# Editing a nanobody against a predicted ATPase from Bordetella, swap by swap

The target is a predicted ATPase from Bordetella, and the binder is a nanobody; residues are numbered sequentially along each chain.

Target sequence: MSARDEFRKALILLDHGKLGCGEDTLKKAIDMAKQESDPVSLVQALVCLGDLFCETGRPAKARPLLAEALDEQQSCEAQYDDLLAEEFGRARQLCGEQGWAVR

Starting nanobody: QVQLQESGGGLVQAGGSLRLSCAASGSISSISRMGWYRQAPGKQREFVAISILSYTEYAGSVKGRFTISRDNAKNTVYLQMNSLEPEDTAVYYCNVSRDGTDYWGQGTQVTVSA

Backbone model:
């Protein structure tokens, strides 16, 4: 099972209201994406989990995840900027709503 | 229950643009999946785009031309449709999924003339 597959499993769990299982599955997807050196799945899972924390009243837990996702943008080649533009935009939007500085 | 109201459809020439809106009311969560589907005459309803949290996905035929977005404060999802083609002619339906149950709007007609 790949990080991409685990991330999609998390989306299904969240869609069915299994927020705790979905959260745990996102954390697993993050770990798997790091092991596989898969920056696309990593950024997707980081921003999704950060968004979940913000939307469920836990923004302090979101902050390090969103920061890590935006750090990946600065490390990734330009082709990933287009592919992950919506994820990076969402991360910046969430940080802005909380008053957190971003680069 | 969830009530959905689409707007923004109409007649446009090929190459043109339209922006569809769907306002949701009732019991929805900011983490609910929202999306767009379409149905052309004589065809089955087909997937166009979805948004759940930070994740978006598009049908291959519209990727790069259509953009889904949402405004959670207004419980509204949008579909920006650019570079429209006659093959995009369809009734477009807003969809919300909550706890595995799909809710649908009444649809808005989009007609793209050559």
């Amino acid at each position: 099972m790949s990080a991409r597959d685990e991330f999609r499993k998390a989306l299904i769990l969240l869609d069915h209201g299994k927020l705790g299982c979905g959260e745990d599955t996102l954390k697993k997807a993050i770990d798997m994406a790091k092991q596989e050196s898969d920056p696309v799945s990593l950024v997707q899972a980081l921003v999704c989990l950060g968004d979940l924390f913000c939307e469920t009243g836990r923004p302090a837990k979101a902050r390090p995840l969103l920061a890590e996702a935006l750090d990946e943008q600065q490390s990734c080649e330009a082709q990933y900027d287009d592919l992950l533009a919506e994820e990076f935009g969402r991360a910046r939007q969430l940080c802005g709503e909380q008053g957190w500085a971003v680069r | 229950q969830v009530q959905l109201q689409e707007s923004g459809g109409g007649l446009v020439q090929a190459g043109g643009s339209l922006r569809l809106s769907c306002a949701a009311s009732g019991s929805i969560s900011s983490i609910s999946r929202m999306g767009w589907y379409r149905q052309a005459p004589g065809k089955q309803r087909e997937f166009v785009a979805i948004s759940i949290l930070s994740y978006t996905e598009y049908a291959g035929s519209v990727k790069g031309r259509f953009t889904i977005s949402r405004d959670n404060a207004k419980n509204t999802v949008y579909l920006q449709m650019n570079s429209l083609e006659p093959e995009d002619t369809a009734v477009y339906y807003c969809n919300v999924s909550r706890d595995g149950t799909d809710y649908w709007g009444q649809g808005t007609q989009v007609t793209v003339s050559a």

Every structure and every binding outcome below is a computational estimate; none has been measured.

## p.Leu53Thr with p.Tyr55Phe

The first variant changes two neighbors in CDR2 of the starting design, which serves as the first template. The binder's Leu53 rests against the target's Cys48, Asp51 and Leu52. Its Tyr55 sits against the target's Phe7 and Leu11 and hydrogen-bonds to Arg8.

The double variant, set against the template, is predicted to be a far weaker binder of the target. The model finds no reliable placement for it, so there are no new contacts to read. Threonine is smaller and more polar than leucine, which may suit this largely nonpolar contact poorly, but the pair alone can't say which swap matters. The template stays as it was.

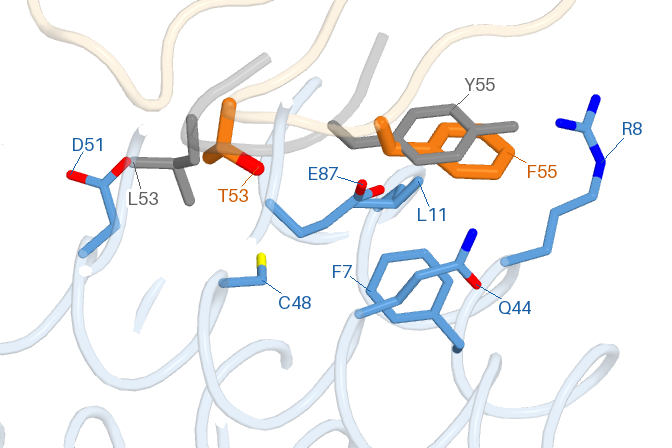
Close-up of p.Leu53Thr and p.Tyr55Phe, old side chains in gray, new ones in orange and the target's residues in blue, including Leu11, Cys48 and Asp51. Only one of the repeated predictions is pictured each time, with dashes for its possible hydrogen bonds; the text goes by what most predictions agree on, which may be fewer bonds.

## p.Ile52Thr

Ile52, also in CDR2, lies against the target's Leu11 and Asp15. This variant replaces it with threonine.

Relative to the template, p.Ile52Thr is predicted to weaken the association with the target. Again the model offers no pose worth trusting. A plausible reason is that threonine gives up some of isoleucine's nonpolar surface beside Leu11. The template is unchanged.

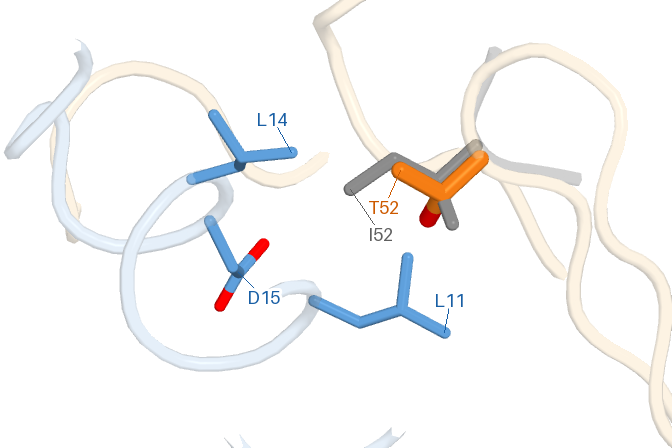
Close-up of p.Ile52Thr with the target's Leu11, Leu14 and Asp15.

## p.Ser30Val with p.Thr56Pro

Here one swap falls in CDR1 and one in CDR2. The binder's Ser30 touches the target's Glu55 and hydrogen-bonds to it; Thr56 does the same with the target's Glu86.

With both swaps, the binder likely ranks below the template. The complex isn't modelled with confidence, but the chemistry suggests a reason: neither valine nor proline has a side chain that can hydrogen-bond to a glutamate. The two effects can't be separated, and the template holds.

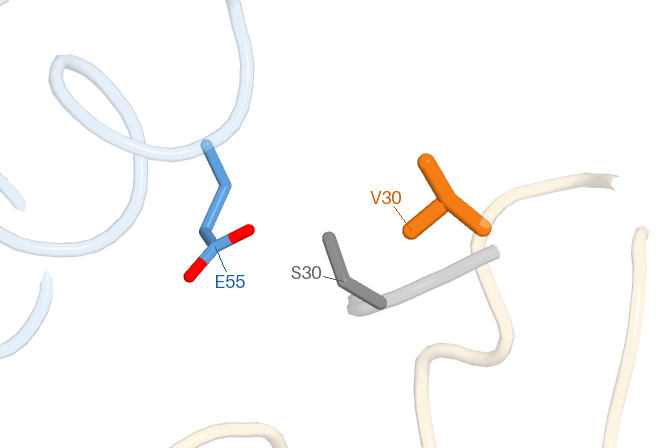
Close-up of p.Ser30Val, laid onto the earlier design's pose, with the target's Glu55.

## p.Tyr55Phe

This variant takes one of the first pair's swaps alone. It removes the hydroxyl from Tyr55, the residue that contacts the target's Phe7 and Leu11 and hydrogen-bonds to Arg8.

Set against the template, this variant is predicted to be a roughly equivalent binder. Phe55 keeps Phe7 and Leu11, gains contact with the target's Gln44 and loses the bond to Arg8. The aromatic ring probably matters more here than the hydroxyl. The result also points back to p.Leu53Thr as the likely main cause of the first variant's drop. With no gain predicted, Tyr55 stays in the template.

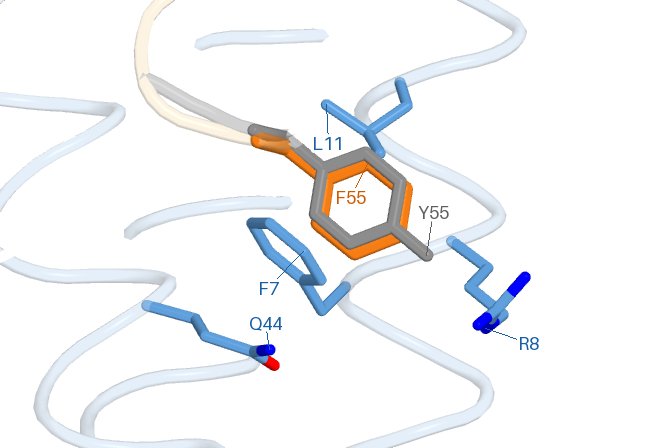
Close-up of p.Tyr55Phe with the target's Phe7, Arg8, Leu11 and Gln44.

## p.Leu53Tyr with p.Tyr55Arg

The same two CDR2 positions change again. Leu53 still covers the target's Cys48, Asp51 and Leu52, and Tyr55 still meets Phe7, Leu11 and Arg8.

Relative to the template, the pair is predicted to weaken the association with the target by a wide margin. No dependable pose emerges. Arg55 would trade an aromatic ring for a positive charge near the target's own Arg8, a likely source of repulsion, though Tyr53 may share the blame. The template remains the starting design.

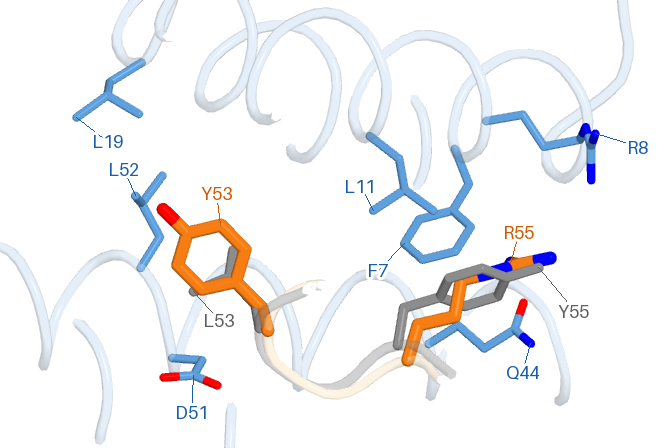
Close-up of p.Leu53Tyr and p.Tyr55Arg with target residues including Phe7, Arg8, Leu11 and Asp51.

## p.Ser30Arg

Back in CDR1, Ser30 is replaced by arginine. The serine's only partner is the target's Glu55, which it touches and hydrogen-bonds.

With p.Ser30Arg, the binder likely ranks above the template. Arg30 is modelled forming salt bridges with the target's Asp51 and Glu55, and its backbone hydrogen-bonds to Glu55. Nearby, the binder's Ser29 gains a hydrogen bond to Glu55 and Ile31 reaches the target's Leu14. A positive side chain between two acids is the probable reason, even with the target's Arg90 close by. Arg30 is carried forward into the new template.

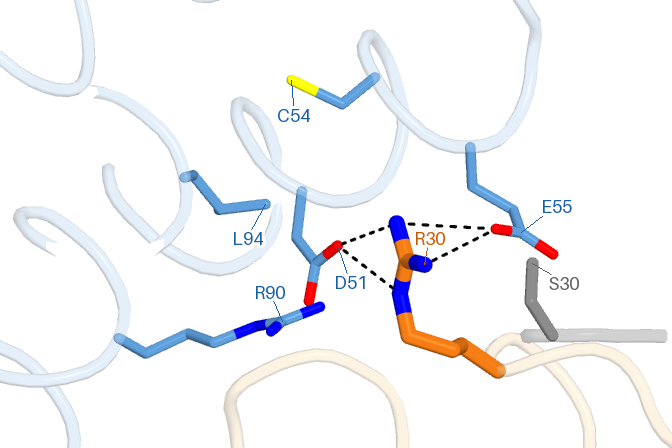
Close-up of p.Ser30Arg with the target's Asp51, Glu55 and Arg90.

## p.Leu53Phe

Now position 53 is changed alone, on the Arg30 template. Leu53 contacts the target's Cys48, Asp51 and Leu52.

The p.Leu53Phe variant, set against the template, is predicted to be a stronger binder of the target. Phe53 leaves Cys48 but reaches Leu14, Leu19 and Glu55 while keeping Asp51 and Leu52. The binder's Ser32 gains a hydrogen bond to the backbone of Leu14, although Arg30 gives up its salt bridge with Asp51. The larger nonpolar ring probably pays for that loss by covering more of the target's leucines. Phe53 joins Arg30 in the template.

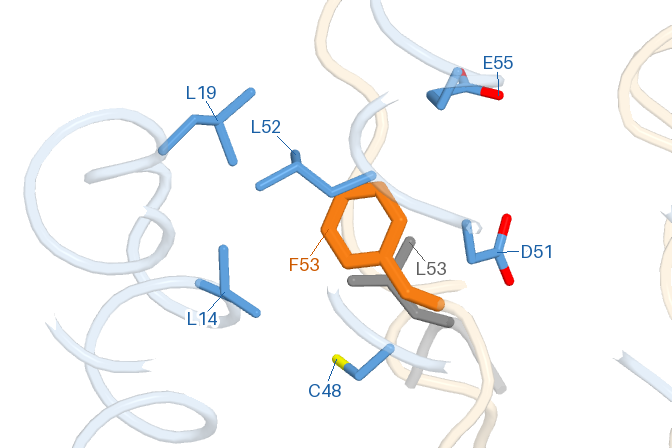
Close-up of p.Leu53Phe with target residues including Leu14, Leu19, Leu52 and Glu55.

## p.Phe53Ile with p.Thr56Asn

This variant alters the new Phe53, which spans the target's Leu14, Leu19, Asp51, Leu52 and Glu55, together with Thr56, which hydrogen-bonds to Glu86.

Relative to the template, the pair is predicted to weaken the association with the target substantially. The binder shifts its pose. Ile53 touches Leu14, Cys48 and Asp51 but no longer Leu19, Leu52 or Glu55, while Asn56 keeps its bond to Glu86. The smaller side chain's reduced reach may contribute, but the swaps came together and neither can be blamed alone. The template keeps Phe53 and Thr56.

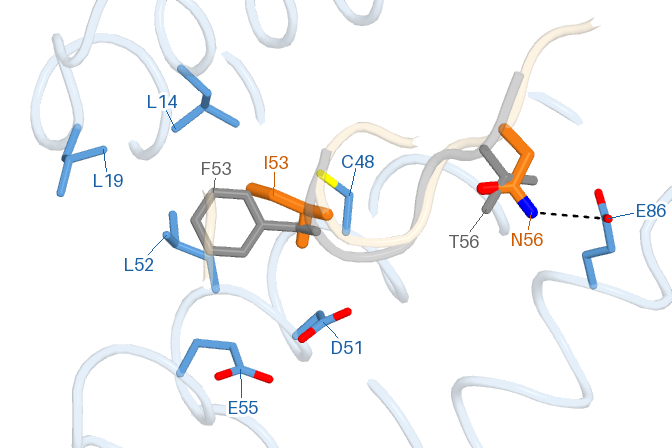
Close-up of p.Phe53Ile and p.Thr56Asn with target residues including Leu14, Leu19, Leu52 and Glu86.

## p.Ile52Gln with p.Phe53Leu

Two adjacent CDR2 residues change: Ile52, beside the target's Leu11 and Asp15, becomes glutamine, and Phe53 returns to the original leucine.

With both swaps, the binder likely ranks above the template. The pose shifts again. Gln52 touches Leu11 and its side chain hydrogen-bonds to that residue's backbone, while Leu53 regains Cys48, Asp51 and Leu52. Arg30 recovers its salt bridge with Asp51, though the binder's Arg33 loses one with Asp15. Glutamine's ability to hydrogen-bond may help, but the pair doesn't show how the credit divides. The template now carries Arg30, Gln52 and Leu53.

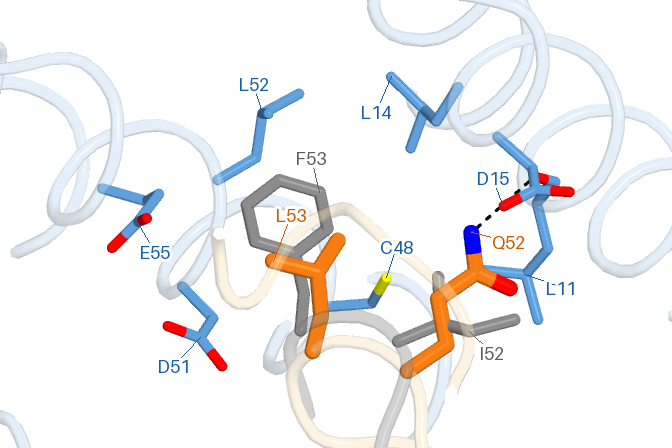
Close-up of p.Ile52Gln and p.Phe53Leu with target residues including Leu11, Asp15, Cys48 and Asp51.

## p.Ser97Val with p.Asp99Gln

Attention moves to CDR3, where two residues meet the target's Asp15: Ser97 through a hydrogen bond, and Asp99 through a backbone-to-backbone one.

The double variant, set against the template, is predicted to be an approximately equivalent binder. Val97 still touches Asp15, and Gln99 keeps the backbone bond. Around them, Arg33 forms a salt bridge with Asp15 and Gln52 turns from the backbone of Leu11 to bond with Asp15. These new links may offset the lost serine bond. The template stays put.

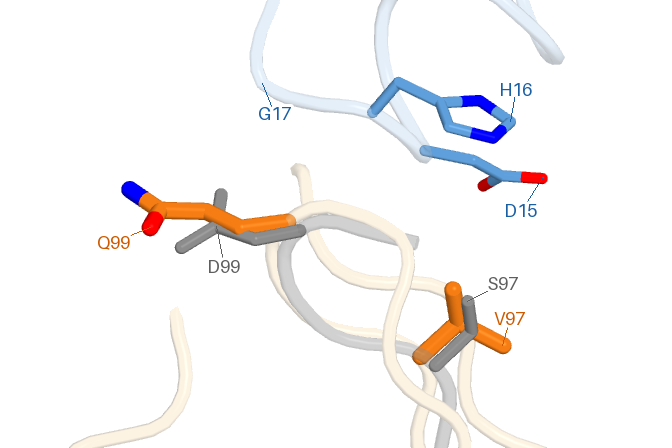
Close-up of p.Ser97Val and p.Asp99Gln with the target's Asp15, His16 and Gly17.

## p.Asp99Gln

This variant tests the second of those swaps alone. Asp99 meets the target's Asp15 through its backbone.

Relative to the template, p.Asp99Gln is predicted to leave the association with the target essentially unaltered. Gln99 makes the same backbone-to-backbone hydrogen bond, which fits a position whose side chain has no modelled contact. Asp99 is retained.

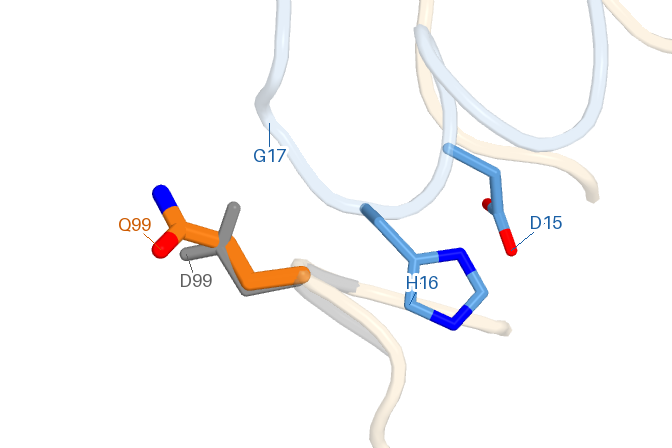
Close-up of p.Asp99Gln with the target's Asp15, His16 and Gly17.

## p.Ser54Lys

Ser54, in CDR2, is small and well connected. It touches the target's Val47 and Arg90, its side chain hydrogen-bonds to the backbone of Cys48, and its own backbone bonds to Asp51.

With p.Ser54Lys, the binder likely ranks far below the template. Lys54 actually finds plenty to touch, including Gln93 and Leu94, and forms a salt bridge with the target's Glu97. It gives up Val47 and Cys48, however, and Ser29 and Arg30 lose their hydrogen bonds to Glu55. Placing a long, positive side chain against the target's Arg90 is a likely cost, though the contacts don't fully explain so large a fall. Ser54 stays.

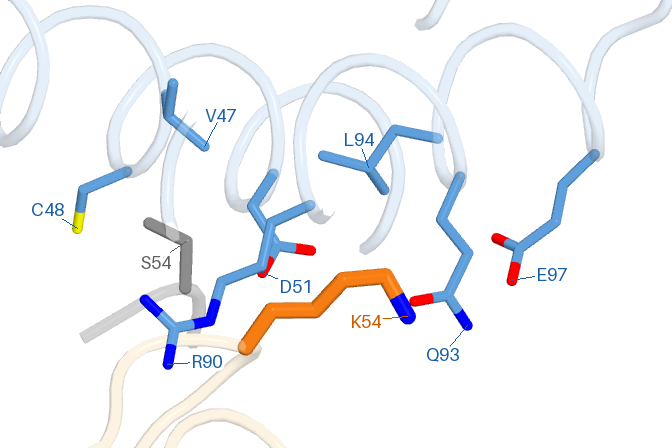
Close-up of p.Ser54Lys with target residues including Cys48, Asp51, Arg90 and Glu97.

## p.Arg33Ser with p.Gln52Ile

Arg33, in CDR1, hydrogen-bonds through its backbone to the target's Asp15. Gln52 touches Leu11 and bonds to its backbone. This variant changes both, restoring the original isoleucine at 52.

This variant, set against the template, is predicted to be a much weaker binder of the target. Ser33 still hydrogen-bonds to Asp15, but Ile52 touches only Asp15 and leaves Leu11. Tyr55 loses its bond to Arg8, and Asp99 its bond to Asp15. Putting a nonpolar side chain against a charged one may be part of the problem, but the two swaps can't be untangled here. The template is kept.

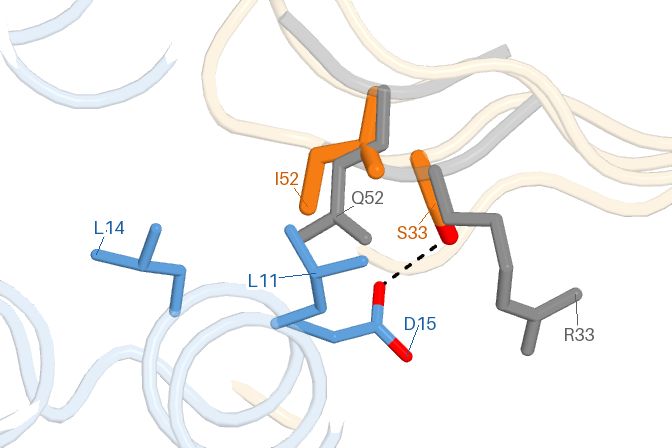
Close-up of p.Arg33Ser and p.Gln52Ile with the target's Leu11, Leu14 and Asp15.

## p.Ser54Trp with p.Gly100Leu

Ser54 returns, with its contacts to the target's Val47, Cys48, Asp51 and Arg90. It changes alongside Gly100 in CDR3, which shares a backbone-to-backbone hydrogen bond with Asp15.

Relative to the template, the pair is predicted to weaken the association with the target severely. The model can't place this complex convincingly. Both swaps put a bulky side chain where a small one sat, so crowding is a reasonable guess, without saying at which site. The template does not change.

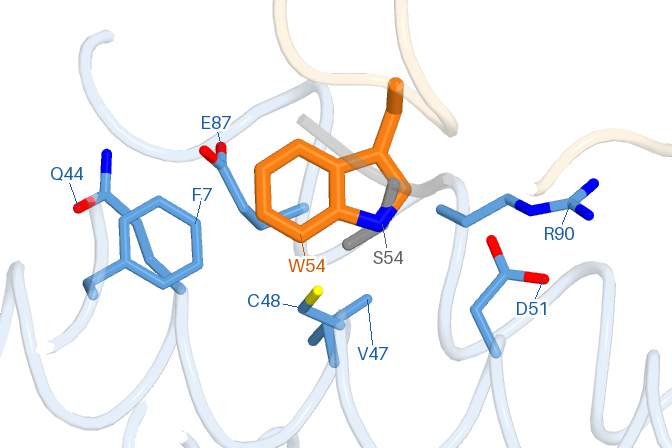
Close-up of p.Ser54Trp with target residues including Val47, Cys48, Asp51 and Arg90.

## p.Gln52Leu

Gln52 is now changed alone. Its two links to the target are contact with Leu11 and a hydrogen bond to that residue's backbone.

With p.Gln52Leu, the binder likely ranks far below the template. Leu52 still touches Leu11 but can't make the hydrogen bond. Arg33 gains a salt bridge with Asp15, yet Ser29 loses Glu55 and Ile31 loses Leu14. Leucine is similar in size to glutamine, so the missing polar group is the likeliest culprit. Gln52 stays.

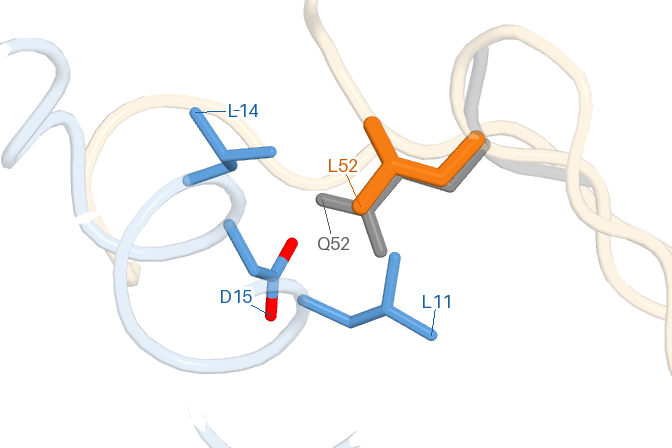
Close-up of p.Gln52Leu with the target's Leu11, Leu14 and Asp15.

## p.Thr56Ser

Thr56 touches the target's Glu86 and hydrogen-bonds to it. Serine keeps the hydroxyl and drops a methyl group.

The p.Thr56Ser variant, set against the template, is predicted to be about an equal binder of the target. Ser56 keeps the bond to Glu86. Nearby, Ser54 exchanges its bond with the backbone of Cys48 for one with Asp51, and Tyr55 loses Arg8. The retained hydroxyl probably explains most of the tolerance. Thr56 remains in the template.

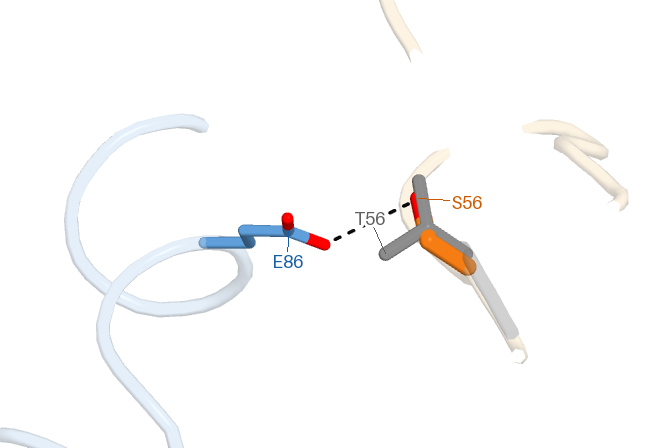
Close-up of p.Thr56Ser with the target's Glu86.

## p.Arg33Tyr

The last variant replaces Arg33, whose backbone hydrogen-bonds to the target's Asp15, with tyrosine.

Relative to the template, p.Arg33Tyr is predicted to weaken the association with the target. Tyr33 keeps the backbone bond and even rests against Asp15, but Asp99 loses its own bond there. Swapping a positive side chain for a neutral one near an acid may explain the drop. Arg33 is kept.

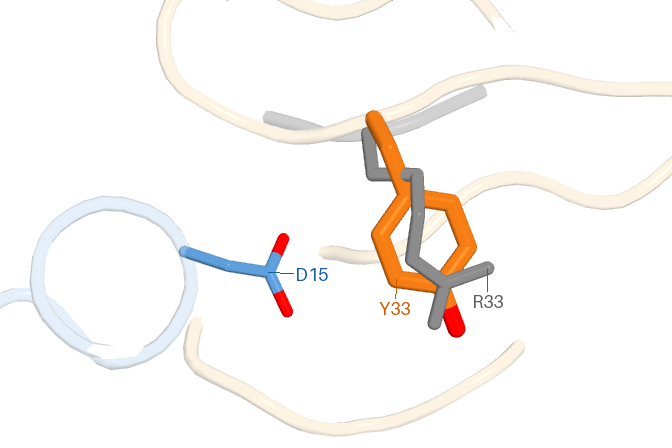
Close-up of p.Arg33Tyr with the target's Asp15.

## The final design

The best design overall is the template reached with p.Ile52Gln and p.Phe53Leu. It differs from the starting nanobody at just two positions, Arg30 and Gln52, and is predicted to bind far better.

Final nanobody: QVQLQESGGGLVQAGGSLRLSCAASGSISRISRMGWYRQAPGKQREFVAISQLSYTEYAGSVKGRFTISRDNAKNTVYLQMNSLEPEDTAVYYCNVSRDGTDYWGQGTQVTVSA

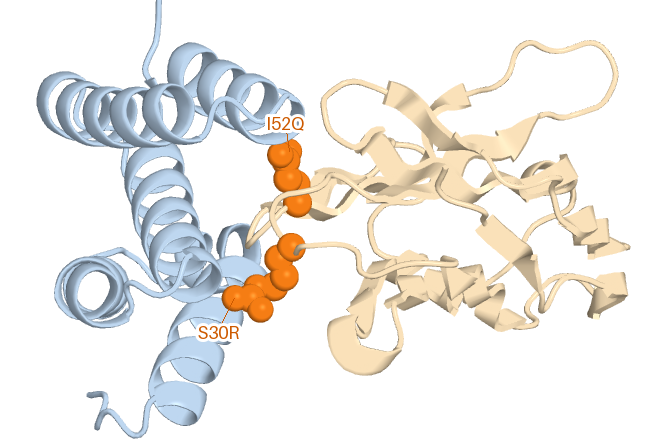
The whole final complex, target in pale blue and binder in pale orange, with the side chains that differ from the start shown as orange spheres.

## What this target wants from a binder

The predictions favor a positive side chain at position 30, where arginine can pair with the target's Asp51 and Glu55. At 52 they favor glutamine, which touches Leu11 and bonds to its backbone. Leucine there is predicted to be far worse, and threonine also fell short in the starting design.

Position 53 calls for a nonpolar side chain with reach. Leucine and phenylalanine both appear in improved designs, while threonine looks poor; isoleucine and tyrosine were tried only with other swaps, so their verdicts are less certain. Position 54 should probably stay small: lysine is predicted to be very costly, and tryptophan failed alongside a second change.

At 55, an aromatic ring against Phe7 and Leu11 seems to be enough, with or without the hydroxyl. At 56, a small side chain with a hydroxyl suits Glu86. Arginine is the safest choice at 33, near Asp15. In CDR3, position 99 tolerates glutamine, and 97 appears forgiving too. Glu57 and Tyr58, modelled against the target's Arg8 and Glu86, were never varied, so their importance remains open.

Above all, the predictions warn against bulk or added positive charge beside Arg90 at position 54, and against losing the polar group at 52. Gaining contacts is not enough by itself: Lys54 made several new ones and still ranked far lower.